Engineer: The target is an LLM class flavin-dependent oxidoreductase from Pseudomonadota, possibly one domain of it.

Target sequence: MTRPFRLGVLTRVYAPDASPRVLHDTLALIDTAEALGFDSAWVAQHHFGSETGRLPSPLVLLAAAARRTRRIALGTGVIVLPLESVLRVAEDAAVLDALADGRLQLGVGAGFEPDVFAAFGRARARGAAGRRARVVAARA

Starting minibinder: MKIYVFESDEIESLDDNAAVVPIPPGRKAFVSASGRLLKVEPDYLDEDTVRLTVYYLDDEGEERSQEHVLKL

In silico complex, binder last:
């Protein structure tokens, strides 16, 4: 039976401390969302223990989630693509999507945190996420 | 796999026909409809439980609602 609406949940993988427990709690949240009938779950990307969120490697976490779930779409909301090697993202996404039987929803974006960009030796550029996303699509 | 390009560093909505409901801490729900979504009213029953009432137009243009309880 088709429900007239769809449900998604996004988590910033936030915790007040740096405990790795938040990673396990995020996997449990995704399990719970699937059991509750959510259609998708999304994890954000942040670096350096940001008060905004704690997860620097969303594809790694979602690979673990893929092994624990069967139906829910698994998404990144978003990967800060200008901070990444585009080819490596494409390769990891392809492997993850295969393990998830096509459930990956790869969300990418531009990011905005200047001190993170500086630490990576990268400059924030207008439109860079869109251009790089086209390369990911071609290679994935 | 589907690829999405967002204008920001975090998704704000899944599509033009969606609503966003905060579920603190650090989480939010997206509600979208196959028909026309009119609104979503949250009722925060306790710190871990929210009831969403989703109002929408069905295929015949009539207003409908449905409740969904989220216990996270």
């Amino acid at each position: 039976m088709t429900r007239p609406f769809r449900l998604g949940v996004l988590t910033r993988v936030y915790a007040p401390d740096a405990s790795p427990r938040v990673l396990h709690d995020t996997l449990a949240l995704i399990d719970t969302a699937e059991a509750l009938g959510f259609d998708s779950a999304w994890v954000a990307q942040h670096h350096f223990g940001s008060e905004t969120g704690r997860l620097p490697s969303p594809l790694v976490l979602l690979a673990a989630a893929a092994r624990r779930t069967r139906r829910i779409a698994l998404g990144t909301g978003v990967i800060v693509l200008p901070l990444e090697s585009v080819l490596r993202v494409a390769e990891d996404a392809a492997v993850l999507d295969a393990l998830a039987d096509g459930r990956l929803q790869l969300g990418v974006g531009a990011g905005f945190e200047p001190d993170v960009f500086a630490a990576f030796g990268r400059a924030r550029a207008r439109g860079a996420a869109g251009r790089r996303a086209r390369v990911v699509a071609a290679r994935a | 796999m589907k690829i999405y390009v967002f204008e920001s560093d975090e998704i704000e909505s899944l599509d033009d026909n969606a609503a966003v409901v905060p579920i603190p801490p650090g989480r939010k729900a997206f509600v979208s409809a196959s028909g026309r979504l009119l609104k979503v009213e949250p009722d925060y029953l306790d710190e871990d439980t929210v009831r969403l009432t989703v109002y929408y137009l069905d295929d015949e243009g009539e207003e409908r609602s449905q409740e969904h309880v989220l216990k996270l």

Analyst: Every structure and change in binding discussed here is computed, not measured.

Engineer: Will Ser34Asp let the binder engage the target more strongly?

Analyst: Yes, it is predicted to. This loop serine only grazes target Pro4, whereas aspartate forms a salt bridge with target Arg6, and binder Ser32 gains a hydrogen bond to the same arginine. Pairing opposite charges probably helps. This mutant becomes the incumbent.

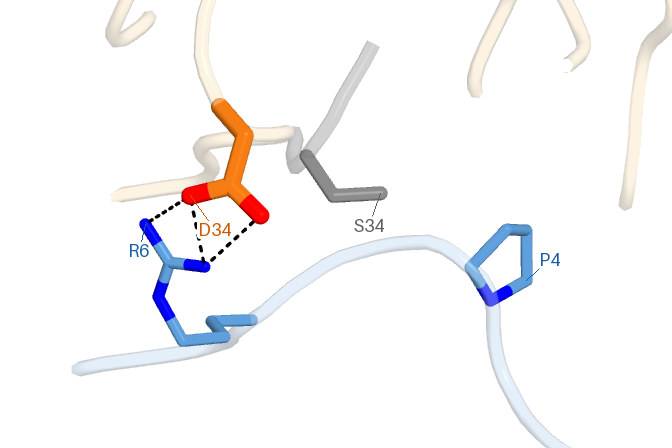
Ser34Asp beside target Pro4 and Arg6, with the old side chain gray, the new one orange and target residues blue. The close-ups each come from a single predicted structure, whose polar contacts are dashed; the text counts only contacts that most of the models share.

Engineer: What's the predicted effect of His68Phe?

Analyst: Neutral. In strand 6, both rings rest against target Phe5 and Leu7. Phenylalanine also reaches target Arg3, to no evident benefit, so histidine stays.

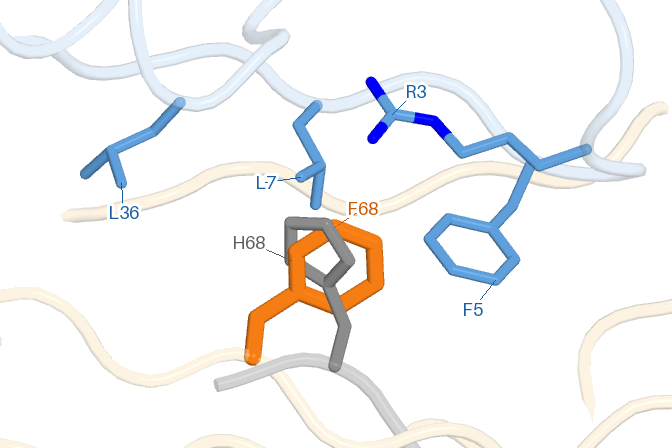
His68Phe with target Arg3, Phe5, Leu7 and Leu36.

Engineer: If we swap in Val31Met/Ser32Arg/Leu52Glu, does the binder hold on differently?

Analyst: Yes, its predicted hold is far weaker, with no reliable placement on the target. In strand 3, Val31 packs against target Phe5 and Leu7, and Ser32 hydrogen-bonds to target Arg6; Leu52, in strand 5, brushes that Leu7. Crowding, repulsion between arginines or a buried glutamate could each contribute. The incumbent stands.

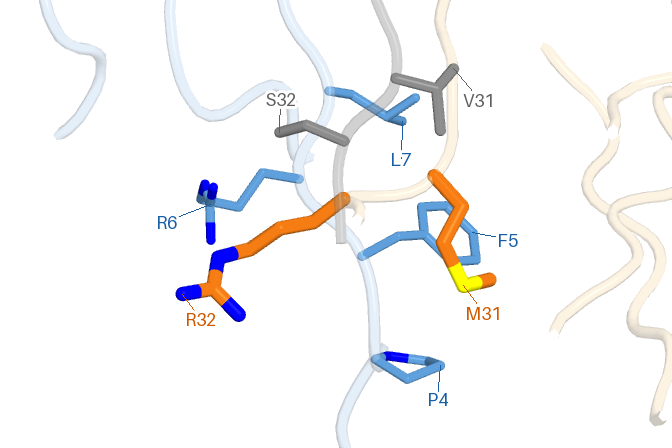
Ser32Arg and Val31Met laid onto the incumbent's pose, near target Phe5, Arg6 and Leu7.

Engineer: Is Gln66Leu predicted to bind more strongly?

Analyst: No, it appears comparable. This strand 6 glutamine already lies against target Phe5. Leucine adds target Pro4, but the extra nonpolar contact seems to matter little, and the edit is left behind.

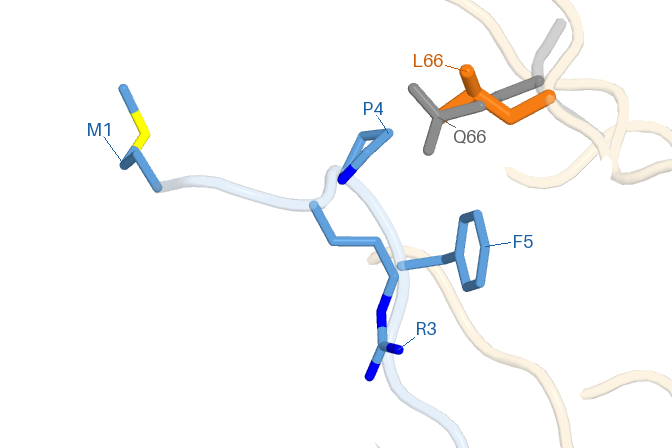
Gln66Leu with target Pro4 and Phe5.

Engineer: Would you estimate that Asp34Asn/Tyr56Trp/Leu72Asn strengthens, weakens or preserves binding?

Analyst: Weakens it greatly, by this estimate. Neutral Asn34 gives up the salt bridge to target Arg6, and polar Asn72, at the binder's end, loses leucine's packing against target Leu29. In strand 5, Trp56 keeps target Pro4 and adds Phe5. The losses may outweigh that gain, but the edits cannot be separated, and none is kept.

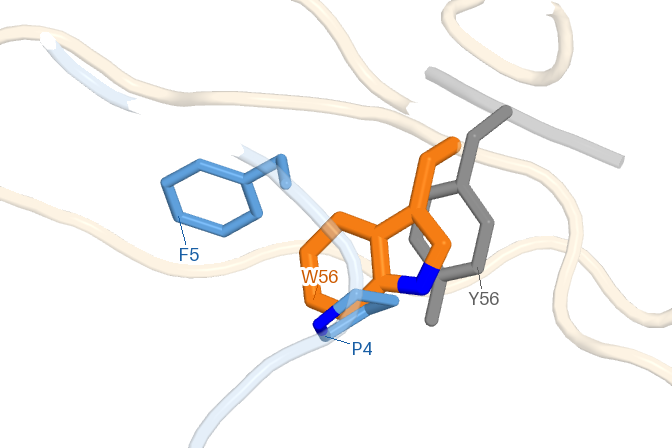
Tyr56Trp with target Pro4 and Phe5.

Engineer: After Asp34Lys, does binding go down?

Analyst: Yes, it is predicted to fall. Lysine finds no lasting partner, and target Arg6 also loses its bonds to binder Asp15 and Ser32. A positive charge beside arginine plausibly unsettles the whole cluster. Asp34 stays.

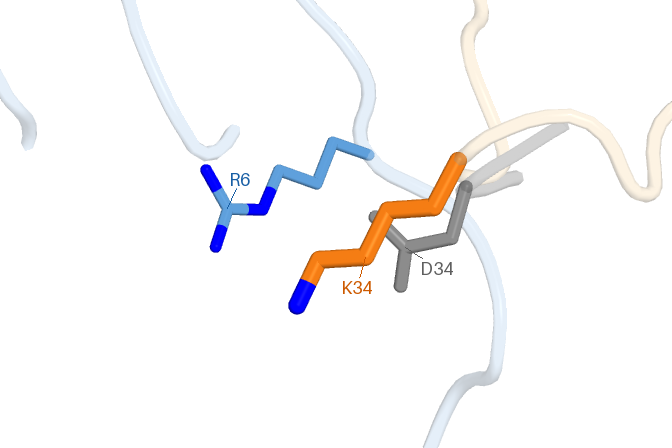
Asp34Lys with target Arg6.

Engineer: Will Val54Ala make the binder engage more strongly?

Analyst: No, less strongly in the prediction. Both side chains touch target Phe5 from strand 5, but alanine has two fewer carbons and probably fills the space beside the ring less well. Valine remains.

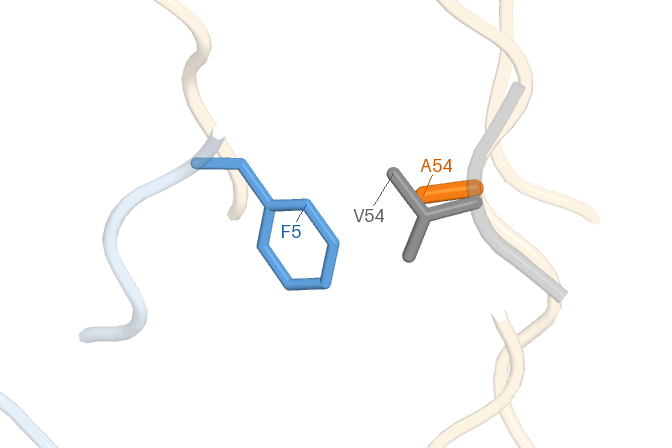
Val54Ala with target Phe5.

Engineer: What's the effect of Arg27Tyr/Phe30Glu/Gln66Gly?

Analyst: Strongly negative as modelled, leaving no trustworthy pose. In strand 3, Arg27 lies against target Thr11 and Leu29, while Phe30 covers target Gly8 and Leu10 and pairs with the Gly8 backbone. Glutamate could bury a charge there, and Gly66 removes a side chain from target Phe5. No single edit can be blamed, and all are dropped.

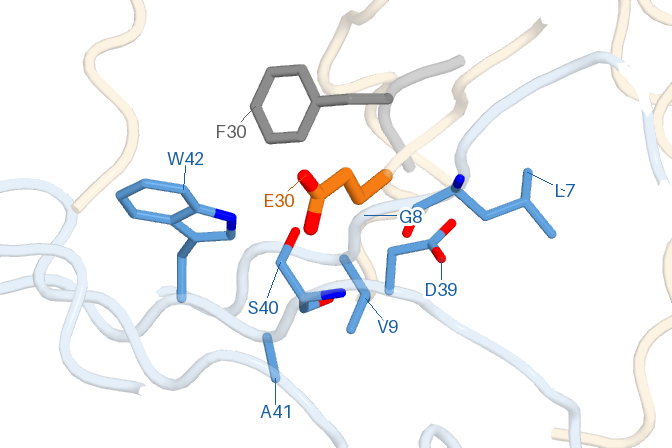
Phe30Glu laid onto the incumbent's pose, near target Gly8 and Trp42.

Engineer: With Val5Glu/Leu14Pro/Phe30Leu, does the hold change?

Analyst: Not really; it is predicted to be as before. In strand 1, Glu5 hydrogen-bonds to the backbone of target Gly130, which valine only skims. Loop residue Pro14 meets target Trp42 as leucine does. Leu30 keeps the backbone pairing but loses target Leu10, and binder Val31 loses target Leu7. Gains and losses may cancel, and the incumbent is unchanged.

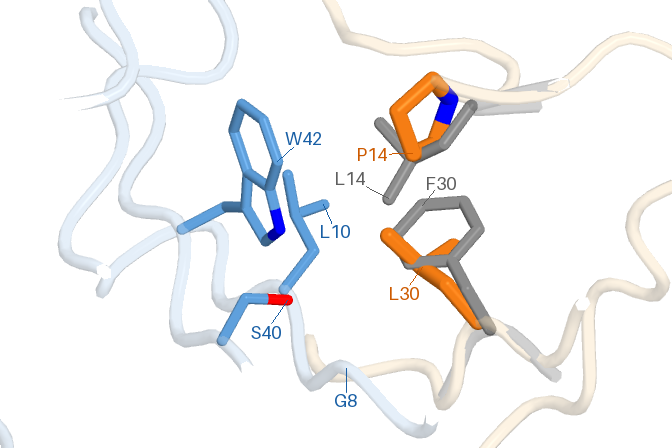
Phe30Leu and Leu14Pro with target Gly8, Leu10 and Trp42.

Engineer: Is Lys2Trp predicted to bind more strongly?

Analyst: No, it looks comparable. Either residue bonds to target Leu104 and Leu106 through the backbone of strand 1, which may explain the tolerance. Tryptophan adds target Arg134, but binder Ile3 slips off target Val136 and Ala137. Lysine is retained.

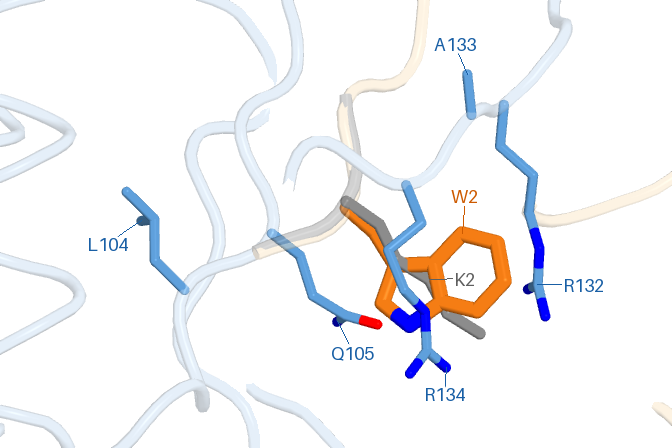
Lys2Trp with target Leu104 and Arg134.

Engineer: Does Glu7Arg/Ile11Leu/Leu14Pro strengthen, weaken or preserve binding?

Analyst: Strengthens it, by this estimate. All three sit in loops. Position 7 hardly touches the target either way, and Pro14 keeps the contact with target Trp42. Leu11 packs against target Trp42 and Gly77 like isoleucine, but adds a backbone hydrogen bond to Gly77. That may help, though no edit earns the credit alone. All three enter the incumbent.

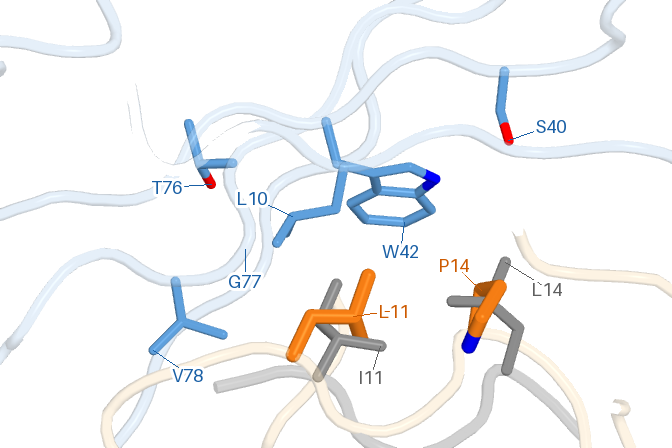
Ile11Leu and Leu14Pro with target Trp42 and Gly77.

Engineer: After Tyr4Trp/Leu70Lys/Leu72Arg, does binding drop?

Analyst: Yes, the predicted drop is large. In strand 1, Trp4 preserves tyrosine's contacts, including target Trp42 and Gln105. However, Lys70 in strand 6 pulls back from target Phe38, and Arg72 abandons target Leu29, Leu36 and Phe38. Charges on this nonpolar patch are the likeliest cause. The mutant is set aside.

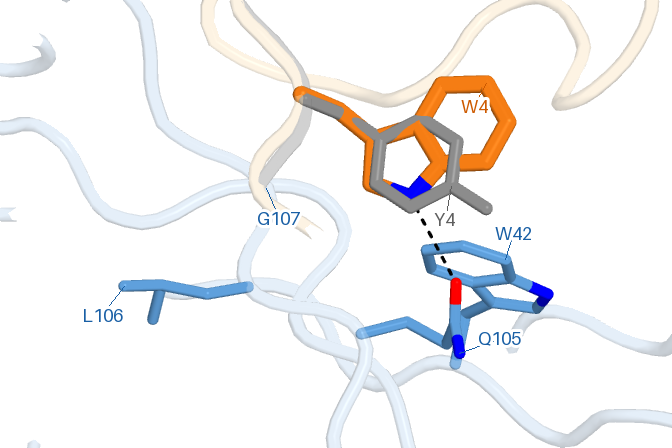
Tyr4Trp with target Trp42 and Gln105.

Engineer: Will Phe6Leu/Glu10Asp/Asp15Asn engage the target more strongly?

Analyst: No, far less strongly, according to the prediction. Leu6, in strand 1, keeps target Val78. In the loop, shorter Asp10 loses target Leu10 and the salt bridge to Arg12, while neutral Asn15 loses the bridge to target Arg6. Binder Leu11 also loses its new backbone bond. Reach and charge may both matter, and nothing carries forward.

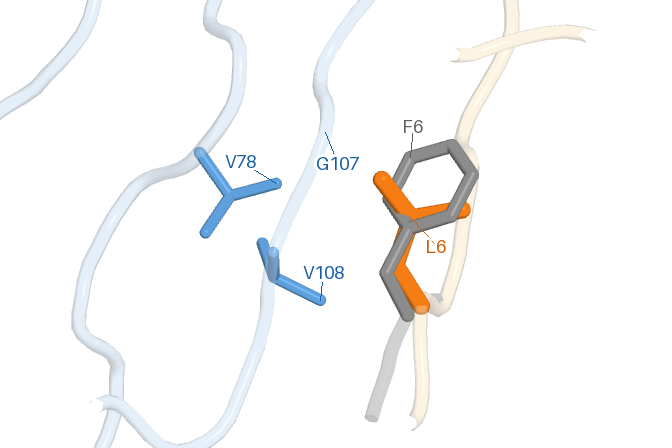
Phe6Leu with target Val78 and Val108.

Engineer: What does Asp34His do to predicted binding?

Analyst: Little. Histidine packs against target Arg6 in place of the salt bridge. With serine and lysine both faring worse than aspartate, this suggests that either pairing or packing with the arginine will serve. Asp34 remains.

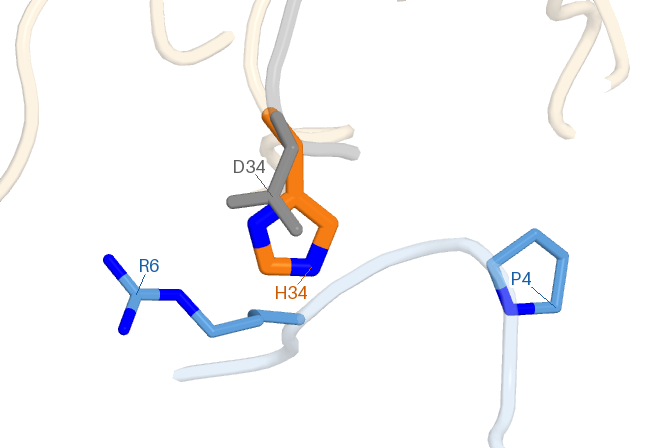
Asp34His with target Pro4 and Arg6.

Engineer: If we swap in Asp15Lys, is the hold any different?

Analyst: Yes, it is predicted to loosen. The loop's salt bridge to target Arg6 gives way to two positive charges close together, and binder Glu10 loses its bridge to target Arg12. Repulsion is a likely reason, so aspartate stays.

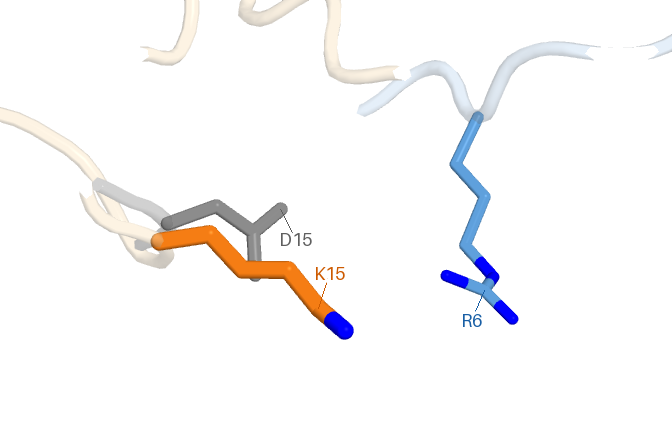
Asp15Lys with target Arg6.

Engineer: Is Leu70Ala predicted to bind more strongly?

Analyst: Yes, it appears to. Alanine still touches target Phe38, binder Leu72 gains target Ala33, and binder Asp9 loses target Phe112. A smaller side chain may let the binder's end settle against the target helix, though the contacts don't fully explain the gain. This becomes the incumbent.

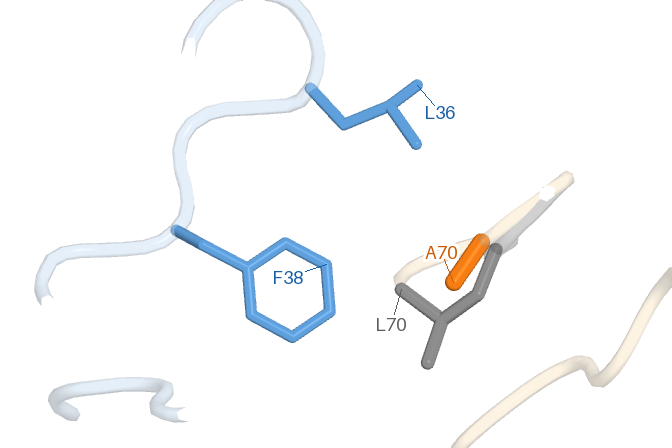
Leu70Ala with target Leu36 and Phe38.

Engineer: By your estimate, does Val31Asn strengthen, weaken or preserve binding?

Analyst: It weakens predicted binding severely, and no dependable pose emerges. Valine fits against target Phe5 and Leu7, where a polar amide would probably be buried without hydrogen-bond partners. Asparagine also suits strands less well. Val31 stays.

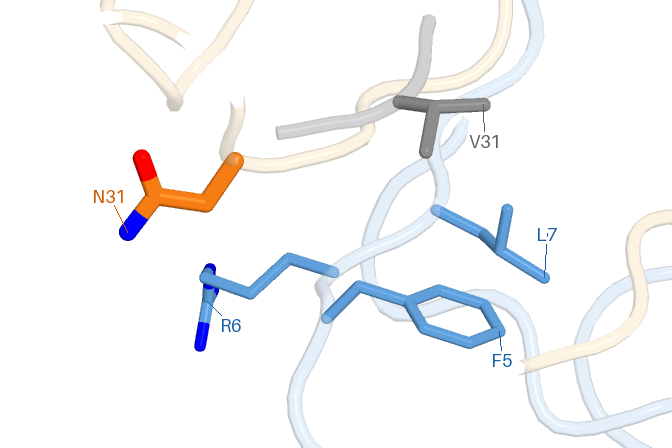
Val31Asn laid onto the incumbent's pose, near target Phe5, Arg6 and Leu7.

Engineer: Which design is best overall?

Analyst: The one carrying Glu7Arg/Ile11Leu/Leu14Pro/Ser34Asp/Leu70Ala, which is predicted to bind far better than the start, with a confidently modelled interface.

Its sequence: MKIYVFRSDELESPDDNAAVVPIPPGRKAFVSADGRLLKVEPDYLDEDTVRLTVYYLDDEGEERSQEHVAKL

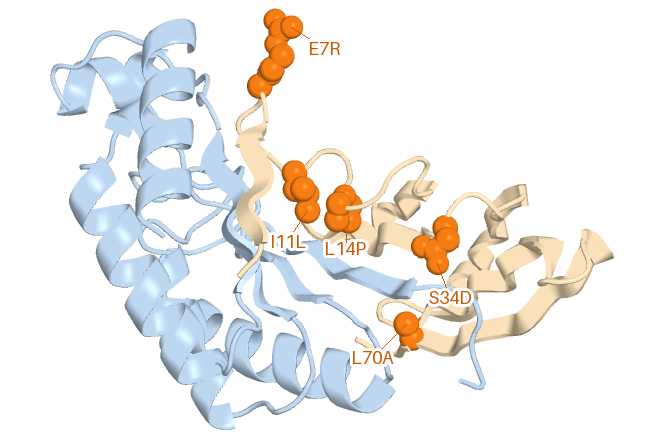
The final complex, with the target pale blue, the binder pale orange and side chains that differ from the start as orange spheres.

Engineer: What does this target want from a binder?

Analyst: The predictions favor two strands paired with the target's backbone: binder Lys2, Tyr4 and Phe6 along target Leu104 to Val108, and binder Lys28, Phe30 and Ser32 along target Arg6 to Leu10.

They favor nonpolar side chains of suitable size: binder Val31 and Val54 against target Phe5, small Ala70 against target Phe38, and Leu72 along the target helix. Binder Leu11 and Pro14 suit target Trp42, though that evidence comes from combined edits, as does the case for Leu72 and for binder Glu10 reaching target Arg12.

Near target Arg6, they favor aspartate at binder position 15 and aspartate or histidine at 34, although neither salt bridge persists in the final model. They disfavor lysine at either site, asparagine at 31, alanine at 54 and probably charges at 70 and 72. Extra hydrophobic contact at binder positions 2, 66 or 68 brings no predicted gain.